# Side-chain swaps in a minibinder against an XRE-family regulator

The target was an XRE-family transcriptional regulator from Cyanophyceae, possibly a single domain of it: MPARTEGIADRLRGLRQRLGLSQQQLATQLGVSFRSVNRWENGHAVPLPLALKQIEKLQQELELETQSVLLQAQSSGSENA

The starting design was an 88-residue minibinder: DLSLEELRRERAREFARSMTRRFRDYIRPANPDAAPAFIRFFFRVRLFALARDPRDRRRLKRRIERLLRRALTPEQFRLMMRALDAYQ

Computed backbone of the complex, before any changes:
């Protein structure tokens, strides 16, 4: 199960950096305002439950895409050997 | 049941996934070091699909175009850009 609100600022920053997004672009991905993302990342606010669900959904999408890419890379390497 | 906004976002996700799969198939990663680029591509395409401001949409499209032009043959490039141009 994902961590609820513990370390949420660090998790958002890490998520954003991994995705290569600005705070505005992350806000667009989540369907929230720029101010919300900025305040969450700076520790000045904690996301409400609806926003947490959107963050978790984005994290799940990232995990699925990462697994898909890594599995393909492993299969390609094996086939070439 | 999904709201209209949820349906719009699901459509954007499906488009980004389809585009990323095609991009991977064209240049097939030889190692895991390529994974971050494909993940970033997925979310760049999703940003494009979600953009409501025409200025932002054009800017995002140009960034995707530059990446695809460097990575693909001219034929592959044209096919992928046709898909971007057609998305509504």
């Amino acid at each position: 199960m994902p961590a609820r609100t513990e370390g949420i600022a660090d998790r958002l920053r890490g998520l954003r950096q991994r995705l290569g997004l600005s705070q505005q672009q992350l806000a667009t991905q989540l369907g929230v305002s720029f101010r919300s993302v900025n305040r969450w990342e700076n520790g000045h606010a904690v996301p409400l439950p609806l926003a947490l669900k959107q963050i978790e959904k984005l994290q799940q999408e990232l995990e699925l895409e990462t697994q898909s890419v890594l599995l393909q890379a492993q299969s390609s390497g094996s086939e070439n050997a | 049941d999904l709201s209209l906004e949820e349906l719009r976002r699901e459509r954007a996700r499906e488009f980004a996934r389809s585009m990323t799969r095609r991009f991977r198939d064209y240049i097939r990663p030889a190692n895991p070091d390529a994974a971050p680029a494909f993940i970033r591509f997925f979310f760049r395409v999703r940003l494009f699909a979600l953009a409501r401001d025409p200025r932002d949409r054009r800017r995002l499209k140009r960034r995707i175009e530059r990446l695809l032009r460097r990575a693909l043959t001219p034929e592959q490039f044209r096919l992928m850009m046709r898909a971007l141009d057609a998305y509504q």

The site combined a hydrophobic patch (target L19, L58 and L62) with nearby V69, the acidic pair E61 and E65, a polar edge at Q25, T28 and Q29, and exposed backbone around G20. The binder met it mainly with helix 2, supported by arginines from helix 1.

All structures and outcomes here were computed, not measured. Each round made swaps in the current lead, the best binder so far.

## Round 1: F to M at position 42, L to N at position 47

Binder F42 rested against target E65, and binder L47 against target Q25, T28 and Q29. The pair ranked far worse than the start. No reliable pose emerged, so the contacts could not show which swap was responsible.

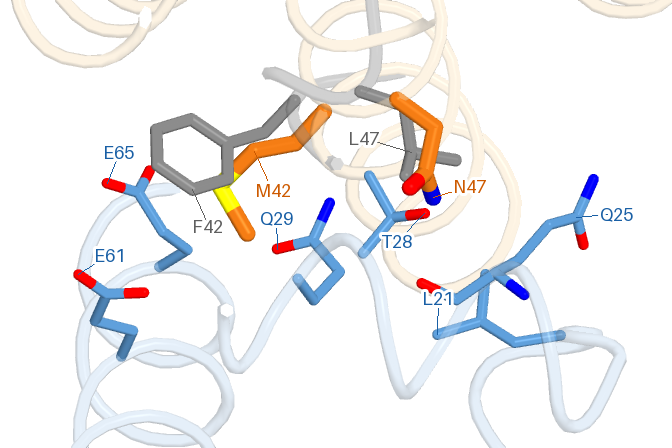
The swaps at binder positions 42 and 47 (old side chains gray, new orange) near target Q25, Q29 and E65 (blue). Throughout, dashed lines are the polar contacts of just the one model drawn; the description keeps to bonds found in a majority of the models.

## Round 2: R to E at position 13, F to Y at position 42

Binder R13 formed a salt bridge with target E61, beside the F42 contact with target E65. The calculation disfavored these swaps and left the pose uncertain. Placing a carboxylate opposite E61 plausibly turned attraction into repulsion.

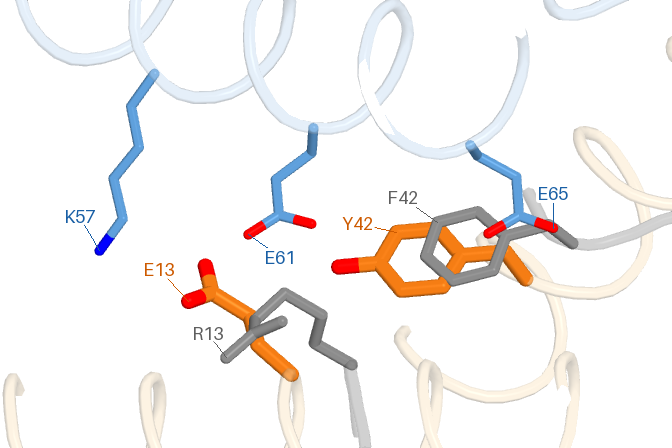
The swaps at binder positions 13 and 42, with target K57, E61 and E65.

## Round 3: P to Y at position 32, A to D at position 35

Binder P32 grazed target L70 and A73, while A35 sat against target V69. Predicted binding was weaker. The model gave no dependable placement, but an aspartate might have paid to shed water beside this nonpolar surface.

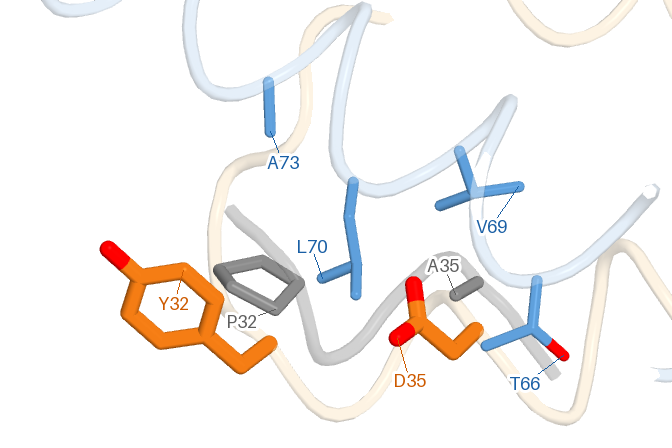
The swaps at binder positions 32 and 35, with target V69, L70 and A73.

## Round 4: R to W at position 24, F to R at position 43, R to K at position 44

Binder R24 engaged target E65, V69 and Q72, F43 covered the leucine patch, and R44 hydrogen-bonded to the target's G20 backbone. Predicted affinity was far lower, with no trustworthy pose. Putting a charge among leucines was a likely cost, though it was not tested alone.

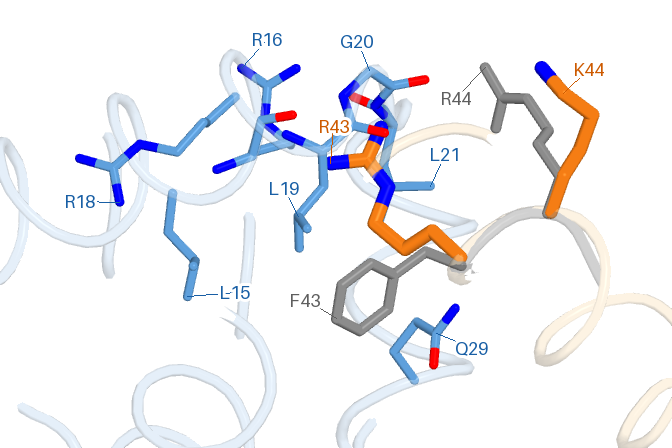
The swaps at binder positions 43 and 44, laid onto the earlier pose near target L19, G20 and Q29.

## Round 5: R to N at position 9, R to Y at position 13

Binder R9 hydrogen-bonded to the backbone of target T28 and Q29, and R13 paired with target E61. The variant ranked worse and could not be placed reliably. Asparagine may have lacked the reach, and tyrosine the charge, to replace the arginines.

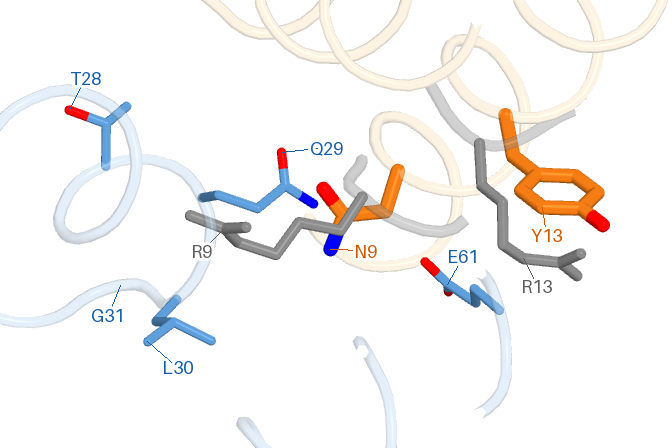
The swaps at binder positions 9 and 13, with target T28, Q29 and E61.

## Round 6: R to N at position 9, R to Y at position 44

Both arginines bonded to target backbone, R9 at T28 and Q29, and R44 at G20. Replacing them was predicted to destabilize the complex greatly. The pose was unresolved, but both backbone attachments may have been lost together.

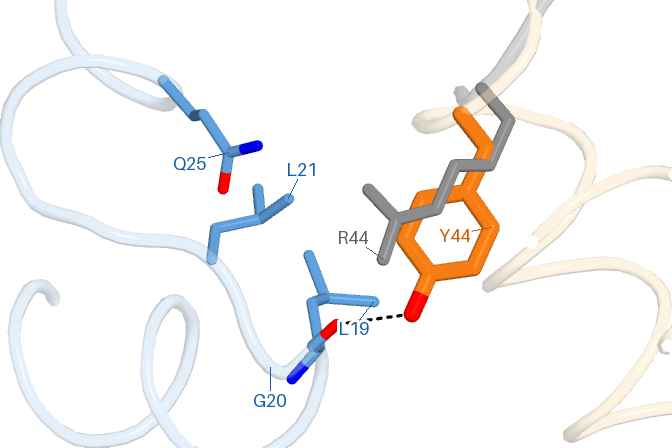
R to Y at binder position 44, with target L19, G20 and L21.

## Round 7: D to Q at position 25, R to K at position 46

Binder D25 brushed target Q72, while R46 hydrogen-bonded to target Q29 and formed a salt bridge with target E61. The calculation favored this variant, which replaced the start as the current lead.

Binder K46 kept both bonds and also lay against E61, while position 25 stayed peripheral. Binder I39 gained packing with target E65, and F43 with target E61. The slimmer lysine may have let helix 2 settle closer, although neither swap was isolated.

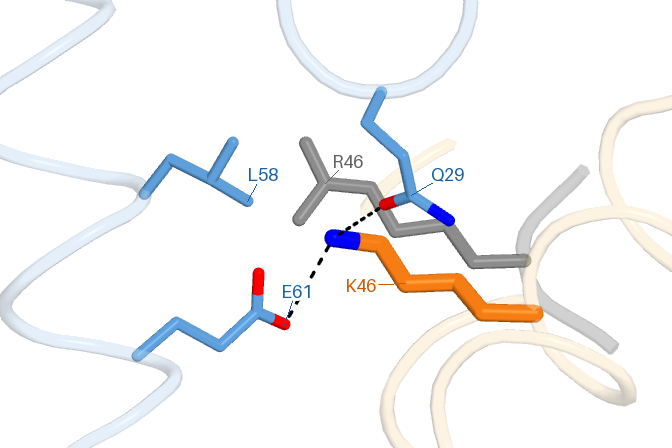
R to K at binder position 46, with target Q29, L58 and E61.

## Round 8: A to R at position 30, R to Q at position 40, K to R at position 46

Binder A30 touched target A73, R40 reached target L19 and the Q17 backbone, and K46 linked target Q29 and E61. Predicted affinity was lower. Binder R30 found no lasting partner, Q40 met target L19 and G20 without a hydrogen bond, and R46 kept its bonds but lost packing. Any of these could have contributed.

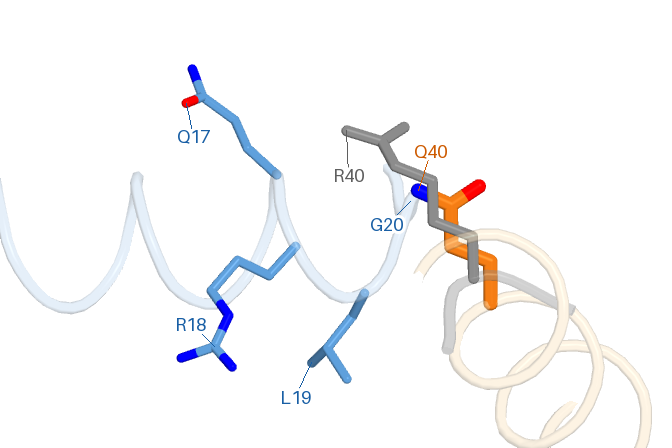
R to Q at binder position 40, with target Q17 through G20.

## Round 9: R to Y at position 9, A to Y at position 30

Binder R9 held the backbone of target T28 and Q29, and A30 lay against target A73. This pair ranked worse. Both tyrosines found target backbone bonds, Y9 at T28 and G31, and Y30 at V69. However, binder I39 lost packing with target E65, and F43 with target Q29, suggesting that bulk at the edges disturbed the center.

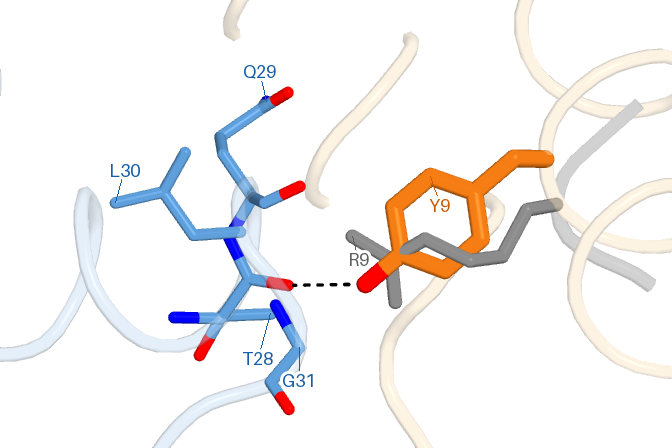
R to Y at binder position 9, with target T28 through G31.

## Round 10: R to Y at position 17, R to T at position 40

Binder R17 made a salt bridge with target E65, and R40 contacted target Q17 and L19. The swaps were strongly disfavored by the calculation, and no convincing pose remained. Lost charge at position 17 and lost reach at position 40 were both plausible causes.

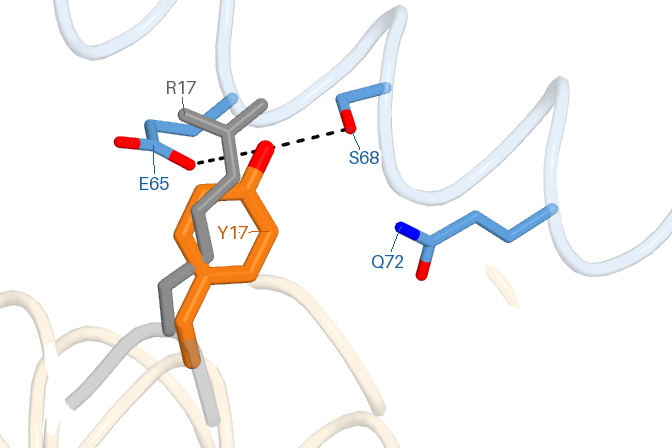
R to Y at binder position 17, with target E65, S68 and Q72.

## Round 11: R to K at position 17, F to S at position 38

Binder R17 paired with target E65, and F38 covered target V69. Predicted binding weakened. Binder K17 and S38 only skimmed those partners, and R24, I39 and F43 also lost some packing. The replacements were probably too short, even though lysine preserved the charge.

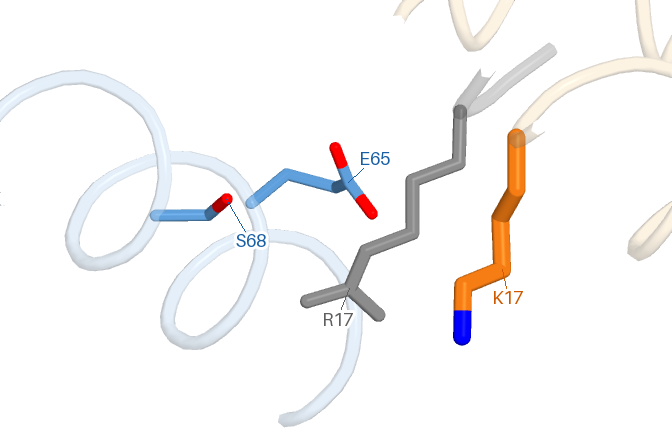
R to K at binder position 17, with target E65 and S68.

## Round 12: R to K at position 44, L to N at position 47

Binder R44 bonded to the target's G20 backbone, and L47 lay along target Q25, T28 and Q29. The variant ranked better and became the current lead.

Binder K44 had no stable contact, and N47 stayed against Q25 and Q29, a polar edge that may suit an amide. Elsewhere, binder R24 and R40 gained contacts while I39 and F43 lost some, leaving no clear explanation. Both swaps had appeared in poorly ranked combinations, so those results had said little about either alone.

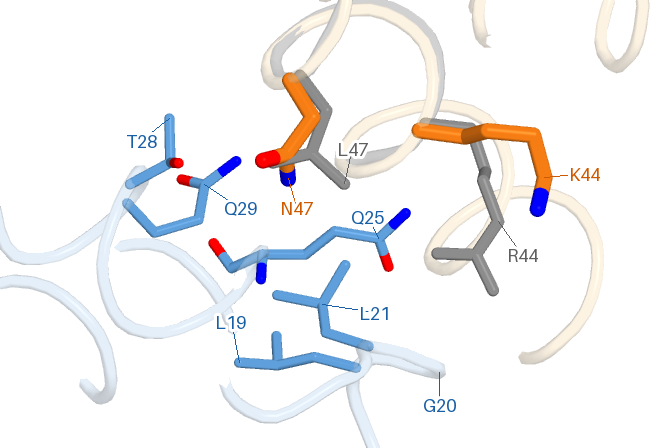
The swaps at binder positions 44 and 47, with target G20, Q25 and Q29.

## Round 13: F to K at position 38, D to E at position 56

Binder F38 leaned on target V69, while D56, in helix 3, had no regular partner. The swaps were predicted to stabilize the complex and were carried forward.

Binder K38 still covered V69, presumably with the hydrocarbon stem that serine had lacked, and E56 remained unengaged. Binder R24 exchanged some contacts for others, including a salt bridge with target E65 and a hydrogen bond to target S68, so the benefit may have been indirect.

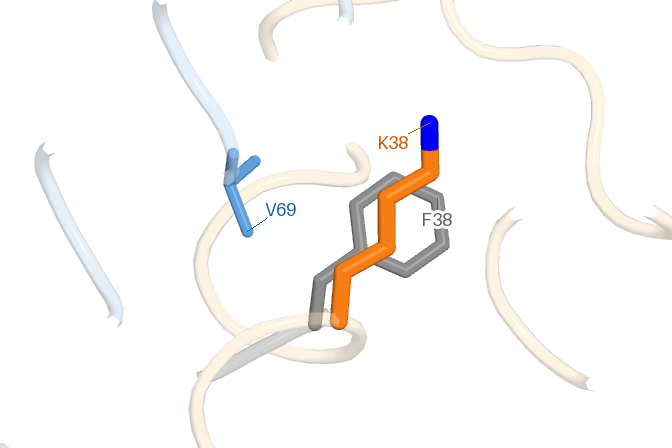
F to K at binder position 38, with target V69.

## Round 14: R to P at position 28, R to S at position 40

Binder R28, in a loop, scarcely reached target N80, whereas R40 bonded to the backbone of target Q17 and R18 and lay across L19 and G20. Predicted binding was much weaker. Binder S40 only grazed L19, and P28 made no lasting contact. Serine, like threonine earlier, seemed too short, though proline might also have strained the loop.

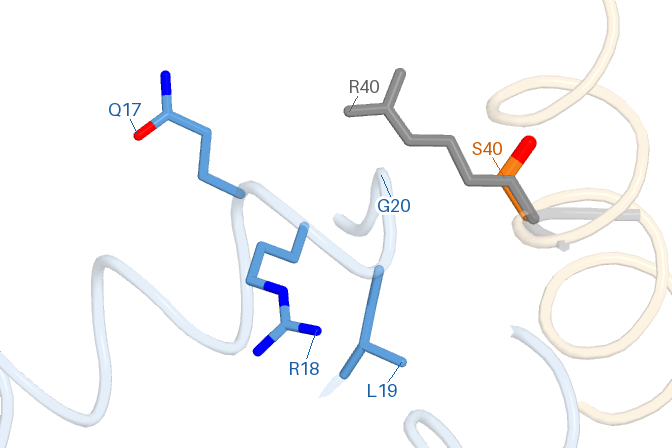
R to S at binder position 40, with target Q17 through G20.

## Round 15: R to Q at position 40, L to T at position 60, R to E at position 63

Binder R40 spanned target Q17 through G20, while L60 and R63 hardly touched target Q25. Predicted affinity was higher, making this the current lead.

Unlike in round 8, binder Q40 bonded to the target's R18 backbone as well as covering L19 and G20. Binder T60 and E63 both hydrogen-bonded to target Q25, and E56 settled against target Q24. Bringing helix 3 onto the polar edge probably helped, with glutamine perhaps merely tolerated.

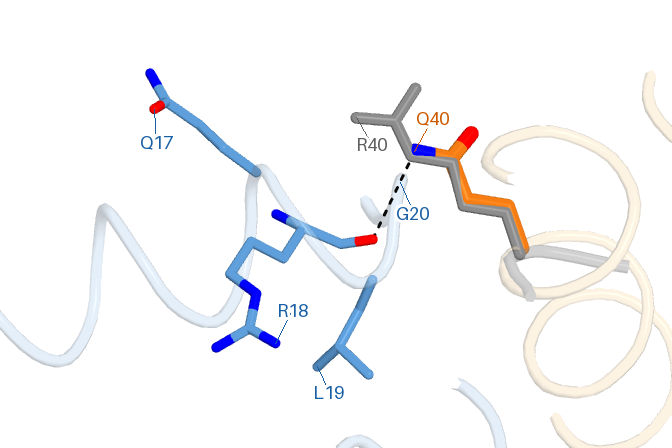
R to Q at binder position 40, with target R18, L19 and G20.

## Round 16: F to T at position 43, E to R at position 56

Binder F43 nestled among target L19, L58, E61, L62 and E65, and E56 hydrogen-bonded to target Q24 and T28. The variant ranked far worse, with no credible pose. Threonine, like arginine before it, probably could not replace the ring on the leucines, although the charge reversal may have added to the loss.

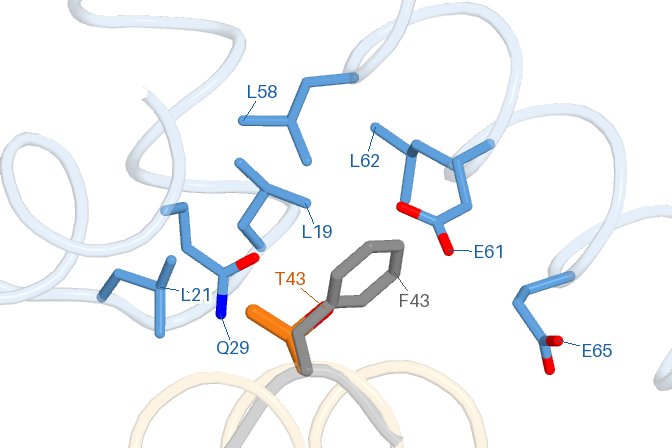
F to T at binder position 43, laid onto the earlier pose near target L19, L58 and L62.

## Round 17: R to K at position 24, K to L at position 46, E to H at position 56

Binder R24 contacted target E65, S68, V69 and Q72, K46 bonded to target Q29 and E61, and E56 to target Q24 and T28. The calculation disfavored the combination. Binder K24 kept its polar bonds but lost packing, whereas L46 and H56 retained only packing. Binder R9 also lost its bond to target T28. The cost was probably shared.

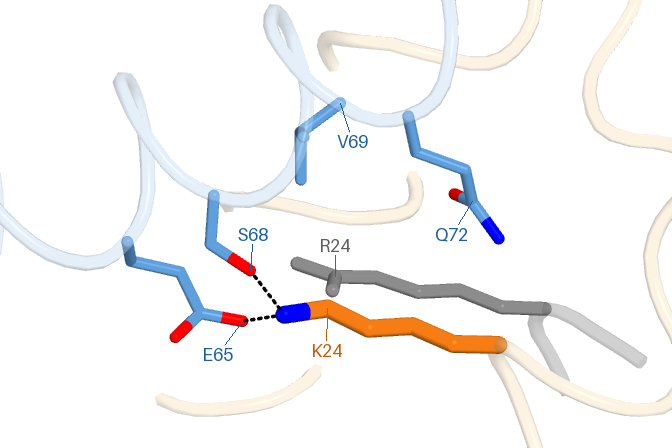
R to K at binder position 24, with target E65, S68, V69 and Q72.

## Round 18: F to Y at position 42, A to T at position 51

Binder F42 lay over target E61 and E65, and A51 brushed target T28. Predicted affinity was essentially unchanged, and the current lead stayed. Binder Y42 kept the packing and hydrogen-bonded to E61, K44 gained a bond to target Q25, and T51 remained marginal. The new bonds may simply have replaced bonds to water.

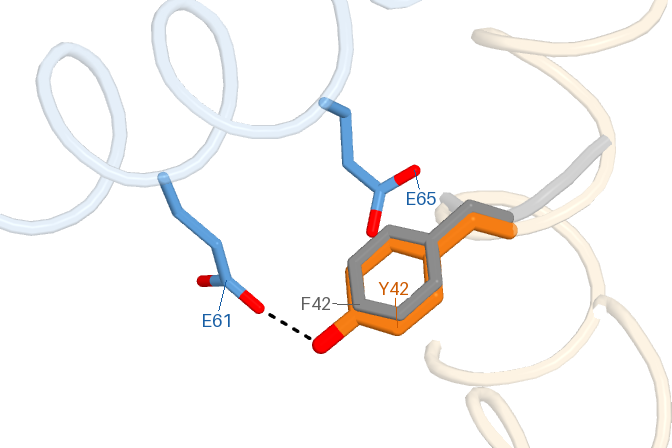
F to Y at binder position 42, with target E61 and E65.

## Round 19: T to A at position 20, A to I at position 35

Binder T20 made glancing contact with target E65, as did A35 with target V69. The variant ranked about the same and was not kept. Binder A20 stayed marginal, while I35 pressed against target V69 and L70. The contacts did not explain why this extra packing brought no gain.

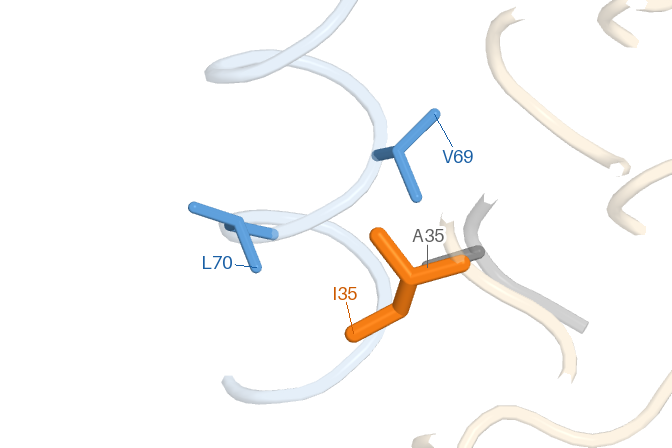
A to I at binder position 35, with target V69 and L70.

## The final design

The best design came from round 15: DLSLEELRRERAREFARSMTRRFRQYIRPANPDAAPAKIQFFFKVKNFALARDPRERRRTKREIERLLRRALTPEQFRLMMRALDAYQ

It carried the swaps from rounds 7, 12, 13 and 15, giving binder Q25, K38, Q40, K44, K46, N47, E56, T60 and E63. It ranked far better than the start, and its interface was predicted with confidence.

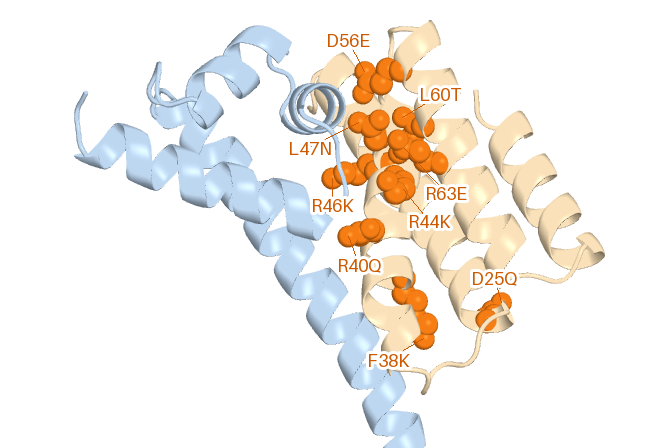
The final complex, with the target pale blue, the binder pale orange and side chains changed from the start as orange spheres.

## What this target wants from a binder

Because swaps always came in groups, preferences at single positions remained inferences. The predictions favored a large hydrophobic ring at binder position 43 on the target's leucines, flanked by I39 and an aromatic residue at 42. Around that center, they favored positive charges facing target E61 and E65, notably binder R24 and K46, and retaining arginine at 9, 13 and 17.

Reach appeared to matter at binder position 38, where phenylalanine or lysine covered target V69, and at 40, where arginine or glutamine could bond to target backbone. The target's polar edge was best matched by hydrogen-bonding side chains at binder positions 47, 56, 60 and 63.

The predictions argued against charged or small residues at binder position 43, short ones at 38 or 40, acids at 13 or 35, bulky ones at 30, and removing the charge at 46.